# Minibinder design against a Bacteroidota IS110 family transposase

Target sequence: MPVSKLSHSRDFTGENFYIGLDVHKKSWSVTVRTSNLEVGHFNQAPDPKALHSYLTKKFPSGTYYSAYEAGFSETSSHIALCKLGIQNIIVHASDIPNTDKEKKNKTDVHESRSIAKYLEKGLLKPIHVLTEQATRAKRVFQAT

Starting binder: SAAEERAIRAEIRRKARRYVRAFERYRELLRRKGAEPPPDSPEGKRQQQLYEAKRRLERLLARPDAEISDEEIDEMIQDLLLLRVLGRQLQ

Modelled complex:
């Protein structure tokens, strides 16, 4: 009958995982790459905890880097990802190289695959973001 | 796209074959040198994990790509990454 699933000591210490996020109000498109290989591609809720759960379950002990374009997302997703141990950056759309497909479509929106690829290649620059304390203080001030 | 998915699957299979061969060569070198680790040592347990990952990969690689499900591709990815990580630790 069912034996409790014994977790092997899977250990991806020393492996870097690069996550491209195409963030929208109601969903995230996610691409995960490591070692010049796409190792995951899926949609999920716009929820940093869901991403963290996926990564720690599938790739335990790995080092996780993520990126998404500046746009509709508030800094709250960035802060939440970082608190979970996912080293997220926010990037300007103009700093992401366009694929031929994206150039043909004449938009600045980049697919999660492109973002993950360029993050893995070290070709993305983060923009400055407020800390959690500074963000919280700003929201309290603005509400008064 | 379908073309992107086929290319990704082909790359996964190429890397899996490369890592299987690398592990086989490593095992042969250890055998020739009489340097196989004790089976209940940390090194021996890692080698058992690598061997089992290799065997799982070989079973899937023996089947045509069209017969391999998305879930089985995910299994190949997990096993090839395990071979890569533990293989580096053995070198």
């Amino acid at each position: 009958m069912p034996v409790s699933k014994l977790s092997h000591s899977r250990d991806f210490t020393g492996e870097n995982f690069y996550i491209g996020l195409d963030v929208h109000k109601k969903s995230w498109s996610v691409t995960v790459r490591t070692s010049n290989l796409e190792v995951g591609h899926f949609n999920q809720a716009p929820d940093p905890k869901a991403l963290h759960s996926y990564l720690t379950k599938k790739f335990p002990s790995g080092t996780y880097y993520s990126a998404y374009e500046a746009g509709f997302s508030e800094t709250s997703s960035h802060i939440a990802l970082c608190k979970l141990g996912i080293q997220n950056i926010i990037v300007h759309a103009s700093d992401i190289p366009n694929t031929d497909k994206e150039k043909k479509n004449k938009t600045d929106v980049h697919e999660s695959r492109s973002i993950a690829k360029y993050l893995e290649k070290g070709l993305l620059k983060p923009i400055h973001v407020l800390t959690e304390q500074a963000t919280r203080a700003k929201r309290v001030f603005q509400a008064t | 796209s379908a073309a992107e998915e086929r290319a990704i699957r082909a790359e996964i299979r190429r890397k899996a074959r490369r890592y299987v061969r690398a592990f086989e060569r490593y095992r042969e070198l250890l055998r020739r040198k009489g340097a196989e680790p004790p089976p209940d040592s940390p090194e021996g347990k890692r080698q058992q994990q690598l061997y089992e990952a290799k065997r799982r990969l070989e079973r899937l690689l023996a089947r045509p790509d069209a017969e391999i499900s998305d879930e089985e591709i995910d299994e190949m990815i997990q096993d090839l990454l395990l071979l890569r990580v533990l293989g580096r630790q053995l070198q």

All structures and binding effects here were predicted by evaluating computer-generated interfaces, and none was measured.

## 1. Ile77Thr/Arg84Tyr

For the binder in complex with the target, Ile77Thr/Arg84Tyr was predicted to reduce affinity. No reliable pose emerged, and the baseline stayed. In binder helix 3, Ile77 had packed against target Val39, while Arg84 had formed a salt bridge with target Glu15 and a hydrogen bond with target Ser35. A smaller, polar threonine or a bulky tyrosine could each have been responsible.

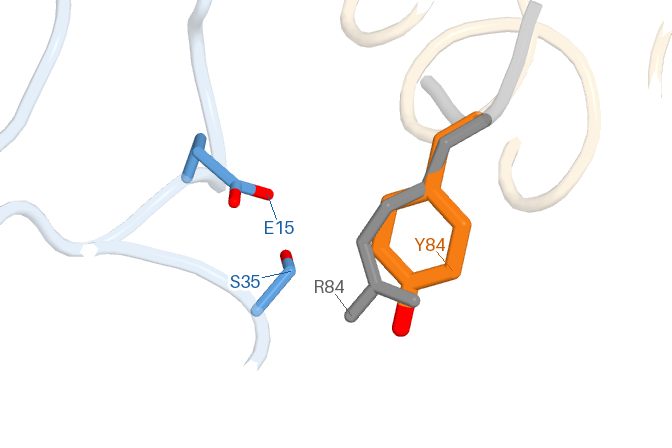
Arg84Tyr beside target Glu15 and Ser35, with the old side chain gray, the new one orange and target residues blue. The close-ups each come from a single predicted structure, whose polar contacts are dashed; the discussion ignores those that don't recur across predictions.

## 2. Ile8Arg/Lys15Tyr

With Ile8Arg/Lys15Tyr, affinity was expected to stay about level, so neither change was kept. In helix 1, Arg8 added a salt bridge to target Glu38 but lost isoleucine's packing against target Arg113. Tyr15 traded a hydrogen bond to the target Ser35 backbone for packing against target Leu37. Gains and losses may have canceled.

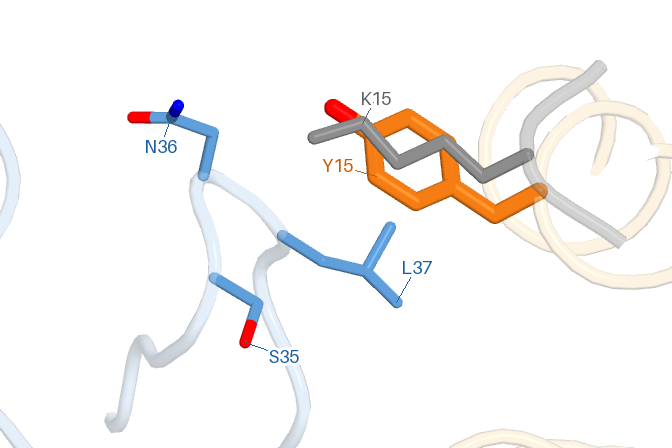
Lys15Tyr with target Ser35, Asn36 and Leu37.

## 3. Asp74Ser/Ile77Lys/Leu81Ser

Due to Asp74Ser/Ile77Lys/Leu81Ser, the modelled interaction was undermined, and the variant was dropped. It could not be placed with confidence. Binder Asp74 had only grazed target Lys58, but Ile77 had covered target Val39, and Leu81 had nestled against target Phe12, Thr34 and Phe59. Polar replacements probably suited this largely hydrophobic surface poorly.

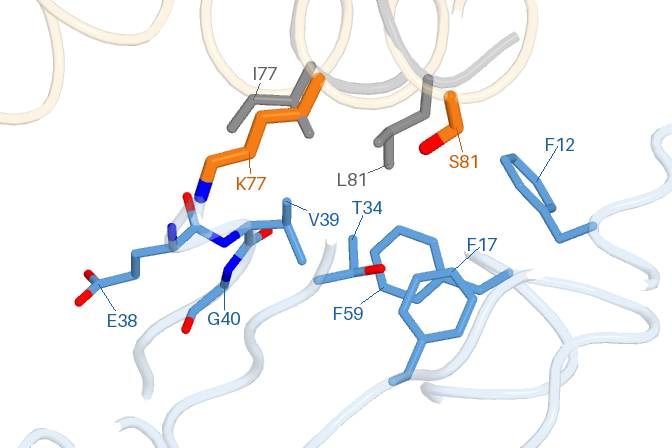
Leu81Ser and Ile77Lys, overlaid on the baseline pose, near target Phe12, Thr34, Val39 and Phe59.

## 4. Glu5Thr/Leu81Arg

Bearing Glu5Thr/Leu81Arg, the binder was predicted to bind less strongly. Again there was no dependable pose, and the baseline held. Threonine could not reproduce the salt bridge from binder Glu5 to target Arg113, and arginine put a charge where Leu81 had met the target's phenylalanines. Both replacements of Leu81 hinted at a need for a hydrophobic side chain, though neither was tested alone.

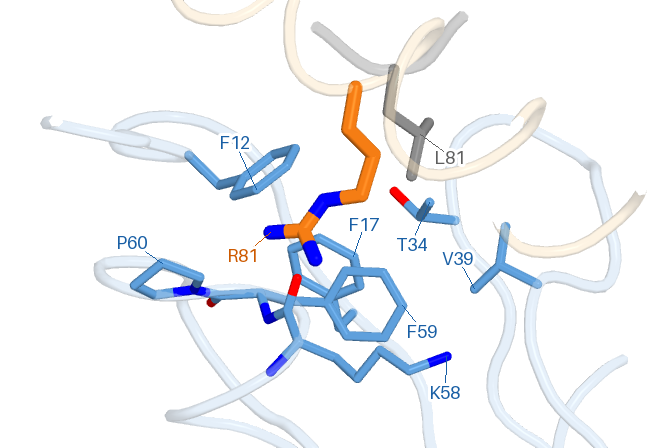
Leu81Arg, overlaid on the baseline pose, near target Phe12, Phe17, Thr34 and Phe59.

## 5. Gln78Leu/Leu82Ala

In the complex, Gln78Leu/Leu82Ala was computed to be roughly affinity-neutral and was not adopted. Binder position 78 exchanged a hydrogen bond to target Arg10 for packing against target Phe59. Ala82 brushed target Ser9, where leucine had made no consistent contact. The pose shifted and binder Leu81 lost target Phe59, so one leucine may simply have taken over from another.

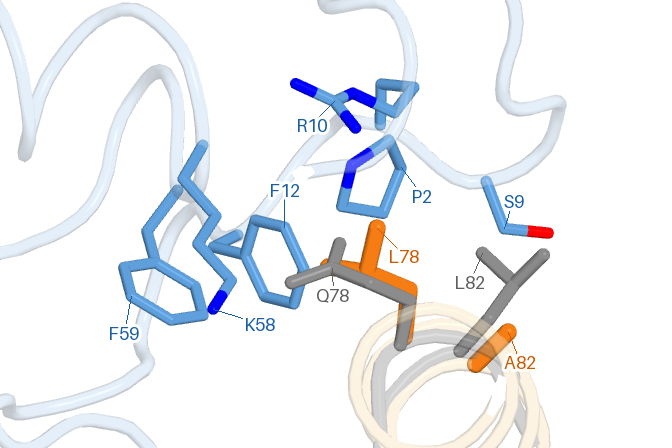
Gln78Leu and Leu82Ala with target Ser9, Arg10 and Phe59.

## 6. Lys15Arg/Leu80Val

After Lys15Arg/Leu80Val, predicted affinity stayed about the same, as did the baseline. Binder Arg15 kept the hydrogen bond to the target Ser35 backbone, added one to the backbone of target Asn36 and packed against target Leu37. The shorter Val80 no longer reached that leucine, possibly offsetting the gain.

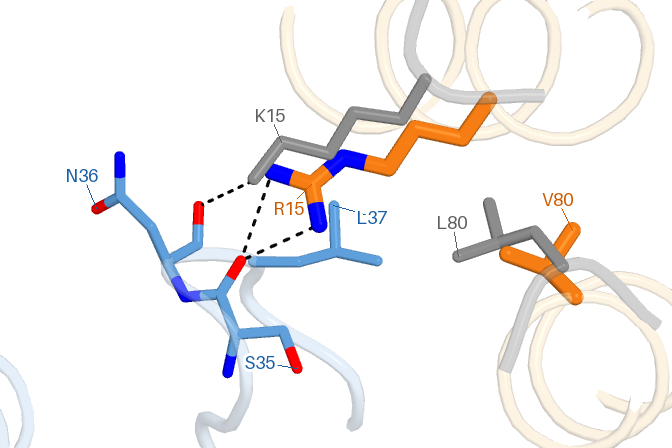
Lys15Arg and Leu80Val with target Ser35, Asn36 and Leu37.

## 7. Lys45Glu/Arg84Met

Through Lys45Glu/Arg84Met, the modelled interaction was reinforced, and this variant became the baseline. Position 45, in helix 2, had no lasting target contact in either form. Met84 gave up arginine's bonds to target Glu15 and Ser35 and only skimmed target Ser35 and Leu37.

Elsewhere, binder Glu4 paired with target Arg113, Lys15 bonded to the target Asn36 backbone and Leu81 reached target Val39, while Ile12 loosened from target Leu37. The benefit may have been indirect, but Arg84's salt bridge was evidently dispensable.

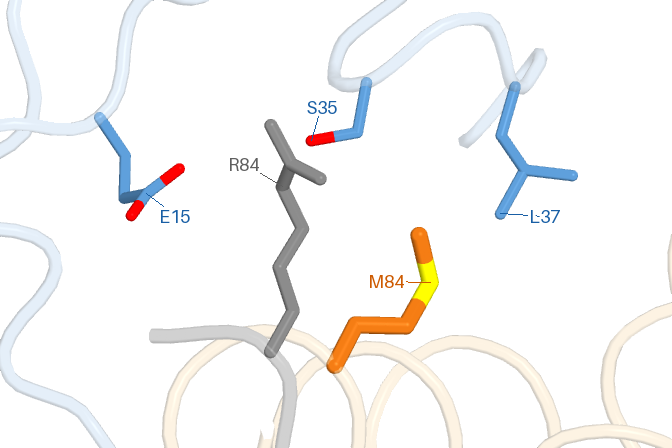
Arg84Met with target Glu15, Ser35 and Leu37.

## 8. Ile12Arg/Met84Tyr

Carrying Ile12Arg/Met84Tyr, the binder was predicted to bind far less strongly. It had no credible pose and was set aside. Binder Ile12 and Met84 had both lain lightly against target Leu37, so larger side chains may have crowded that area. Tyr84 had also appeared in variant 1, each time with another change.

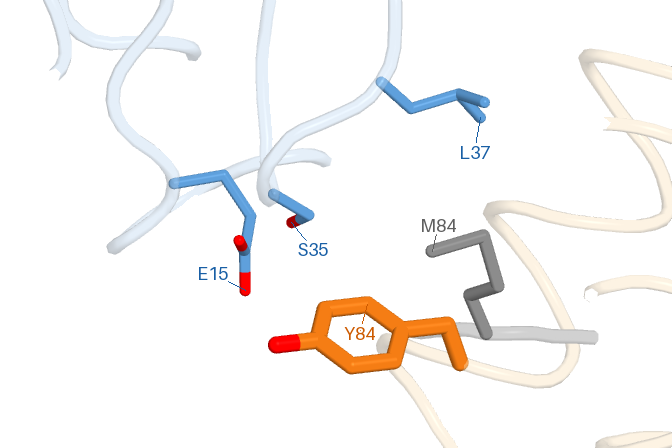
Met84Tyr with target Glu15, Ser35 and Leu37.

## 9. Gln78Leu/Leu82Asp

For the complex, Gln78Leu/Leu82Asp was predicted to enhance affinity, and both changes were carried forward. Binder Gln78 had by now made only glancing contacts, whereas Leu78 packed against target Arg10 and Phe59. Asp82 replaced packing against target Ser9 with a salt bridge to target Arg10, which binder Asp79 also engaged.

Leu78 had brought no net gain alongside Ala82 in variant 5. That pointed to the negative charge at position 82, although the baselines differed.

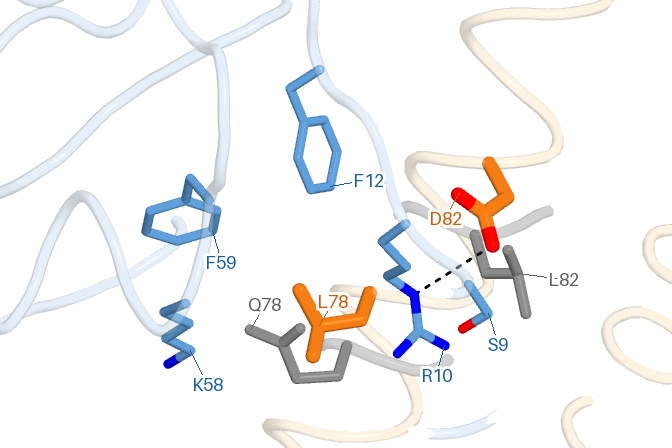
Gln78Leu and Leu82Asp with target Ser9, Arg10 and Phe59.

## 10. Ile77Lys/Leu78Lys

With Ile77Lys/Leu78Lys, affinity was expected to decrease, and the baseline was retained. Binder Lys77 scarcely reached target Val39, and Lys78 kept target Arg10 but lost target Phe59. A salt bridge from binder Asp74 to target Lys58 also disappeared. The lysines probably sacrificed hydrophobic packing while adding positive charge to an already basic area.

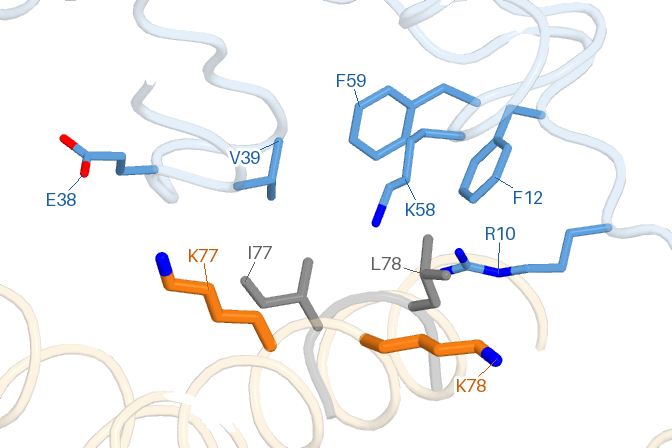
Leu78Lys and Ile77Lys with target Arg10, Val39, Lys58 and Phe59.

## 11. Leu50Met/Gly87Leu/Leu90Ala

Owing to Leu50Met/Gly87Leu/Leu90Ala, the computed interaction was strengthened, making this the new baseline. None of these binder positions touched the target consistently before or after, so contacts did not explain the result. Replacing glycine may have steadied helix 3, since leucine favors helices more.

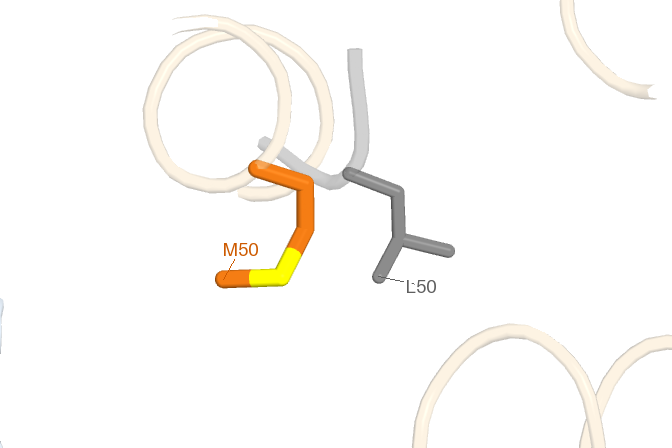
Leu50Met, with no target residue close enough to be drawn.

## 12. Leu80Ile/Asp82Met

Bearing Leu80Ile/Asp82Met, the binder was predicted to hold the target less tightly, and the variant was discarded. Ile80 grazed target Leu37 just as leucine had. Uncharged Met82 could not form the salt bridge to target Arg10, and binder Asp79 lost its own as well. That loss of charge pairing was the likelier cause.

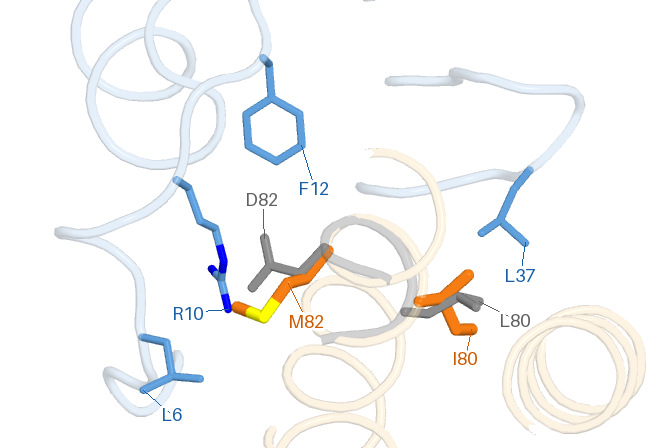
Asp82Met and Leu80Ile with target Leu6, Arg10 and Leu37.

## 13. Glu45Gly/Asp82Leu

In the complex, Glu45Gly/Asp82Leu was computed to reduce affinity and was not kept. Restoring binder Leu82 removed the salt bridge to target Arg10 and put no stable contact in its place. This supported the value of Asp82, though Gly45, which lay away from the target, might also have loosened helix 2.

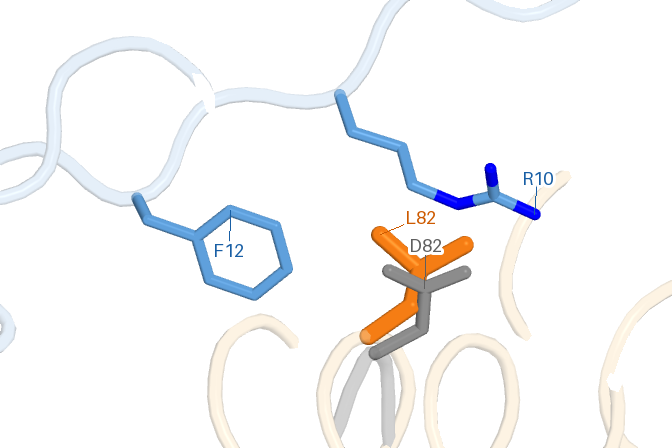
Asp82Leu with target Arg10 and Phe12.

## 14. Glu4Ile/Glu11Lys

Following Glu4Ile/Glu11Lys, predicted affinity increased, and the variant became the baseline. Binder Glu11 had hardly touched target Leu37. Lys11 packed against target Asn36 and Leu37 and hydrogen-bonded to that asparagine's side chain and backbone, while binder Asp82 gained a hydrogen bond to target His8.

These contacts apparently outweighed Lys11's closeness to the positive target Arg33 and the salt bridge to target Arg113 lost at binder position 4.

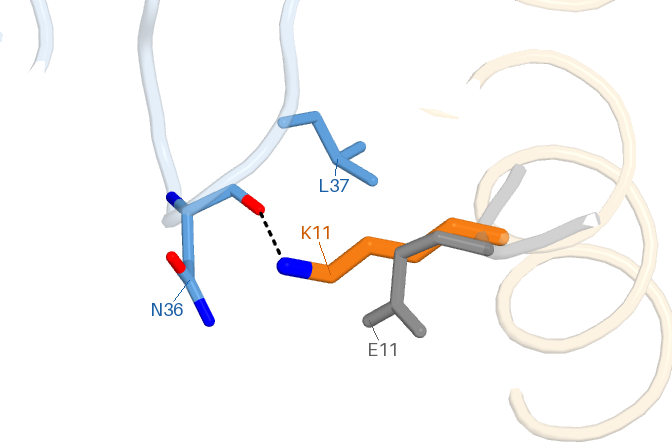
Glu11Lys with target Asn36 and Leu37.

## 15. Arg56Lys/Leu78Phe

Due to Arg56Lys/Leu78Phe, the modelled interaction was severely undermined, and the baseline stood. Binder Phe78 met the same target residues as leucine (Arg10, Lys58 and Phe59), but the pose shifted. Lys56, in helix 2, lost arginine's packing against target Leu6 while staying near the like charge of target Arg10. Binder Gln49 and Asp82 both let go of target His8. The larger ring, the shorter lysine or both may have unseated this end of the interface.

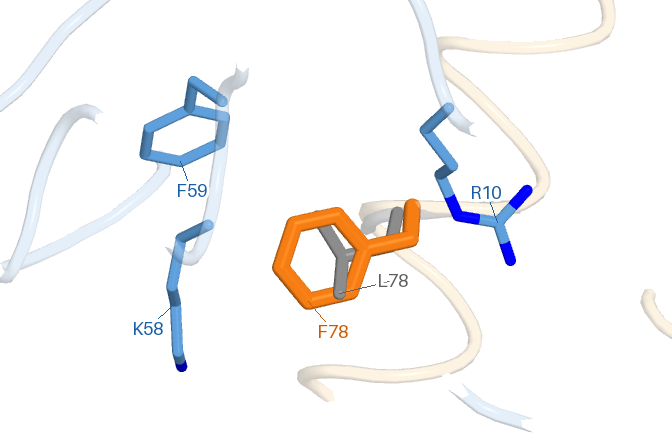
Leu78Phe with target Arg10, Lys58 and Phe59.

## 16. Lys11Phe/Leu78Tyr

With the Lys11Phe/Leu78Tyr substitutions, the binder was predicted to bind much more weakly. No trustworthy pose was found, and neither change was kept. Phenylalanine could not supply Lys11's hydrogen bonds to target Asn36. Together with variant 15, the result also suggested that aromatic rings fitted poorly at binder position 78.

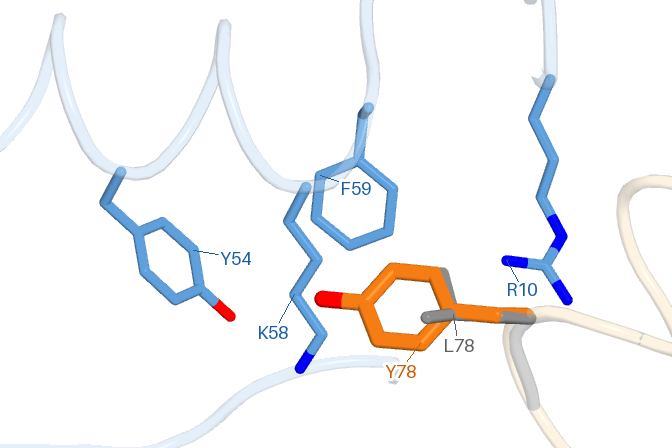
Leu78Tyr, overlaid on the baseline pose, near target Arg10, Tyr54, Lys58 and Phe59.

## 17. Arg55Asn/Arg88Ile

For the complex, Arg55Asn/Arg88Ile was predicted to reduce affinity sharply and was dropped. Binder Ile88 lost arginine's salt bridge to target Glu15, a plausible cause. Position 55 made no regular target contact, but neighboring Arg56 lost target Leu6, and the binder's contacts with target His8 vanished. Asn55 may therefore have contributed by disturbing helix 2.

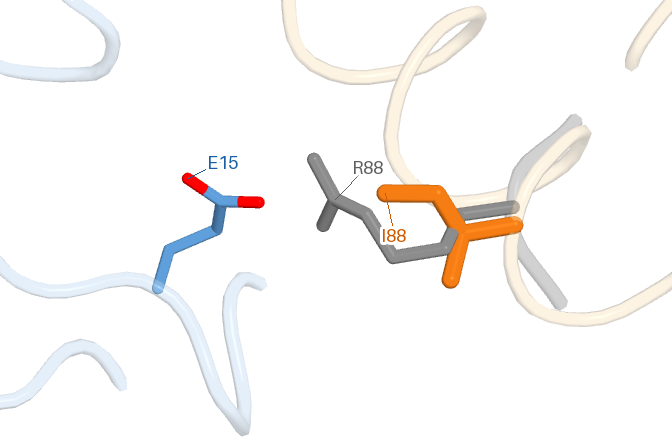
Arg88Ile with target Glu15.

## The final design and what the target favors

Variant 14 was the best overall, with a confidently modelled interface and far better predicted binding than the start. It carried Glu4Ile/Glu11Lys/Lys45Glu/Leu50Met/Gln78Leu/Leu82Asp/Arg84Met/Gly87Leu/Leu90Ala.

Final binder: SAAIERAIRAKIRRKARRYVRAFERYRELLRRKGAEPPPDSPEGERQQQMYEAKRRLERLLARPDAEISDEEIDEMILDLLDLMVLLRQAQ

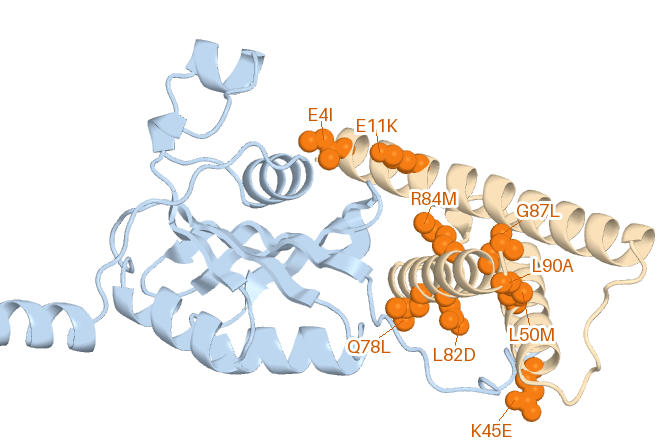
The final complex, with the target pale blue, the binder pale orange and side chains that differ from the start as orange spheres.

The predictions favored an aliphatic center on binder helix 3: Ile77 against target Val39, Leu78 against target Phe59, Leu81 against target Phe12, Thr34 and Phe59, and Val85 against target Phe12. Complementary charges surrounded it, with binder Asp79 and Asp82 at target Arg10, Asp74 at target Lys58 and Arg88 at target Glu15. On helix 1, long hydrogen-bond donors at positions 11 and 15 suited the target's Ser35–Leu37 loop, and Glu5 paired with target Arg113. On helix 2, Gln49 and Arg56 rested against target His8 and Leu6.

Because changes always came in groups, the cautions are inferences. The predictions argued against polar or charged residues at binder positions 77 and 81, lysine or aromatic rings at 78, tyrosine at 84, and giving up the charge of Asp82 or Arg88.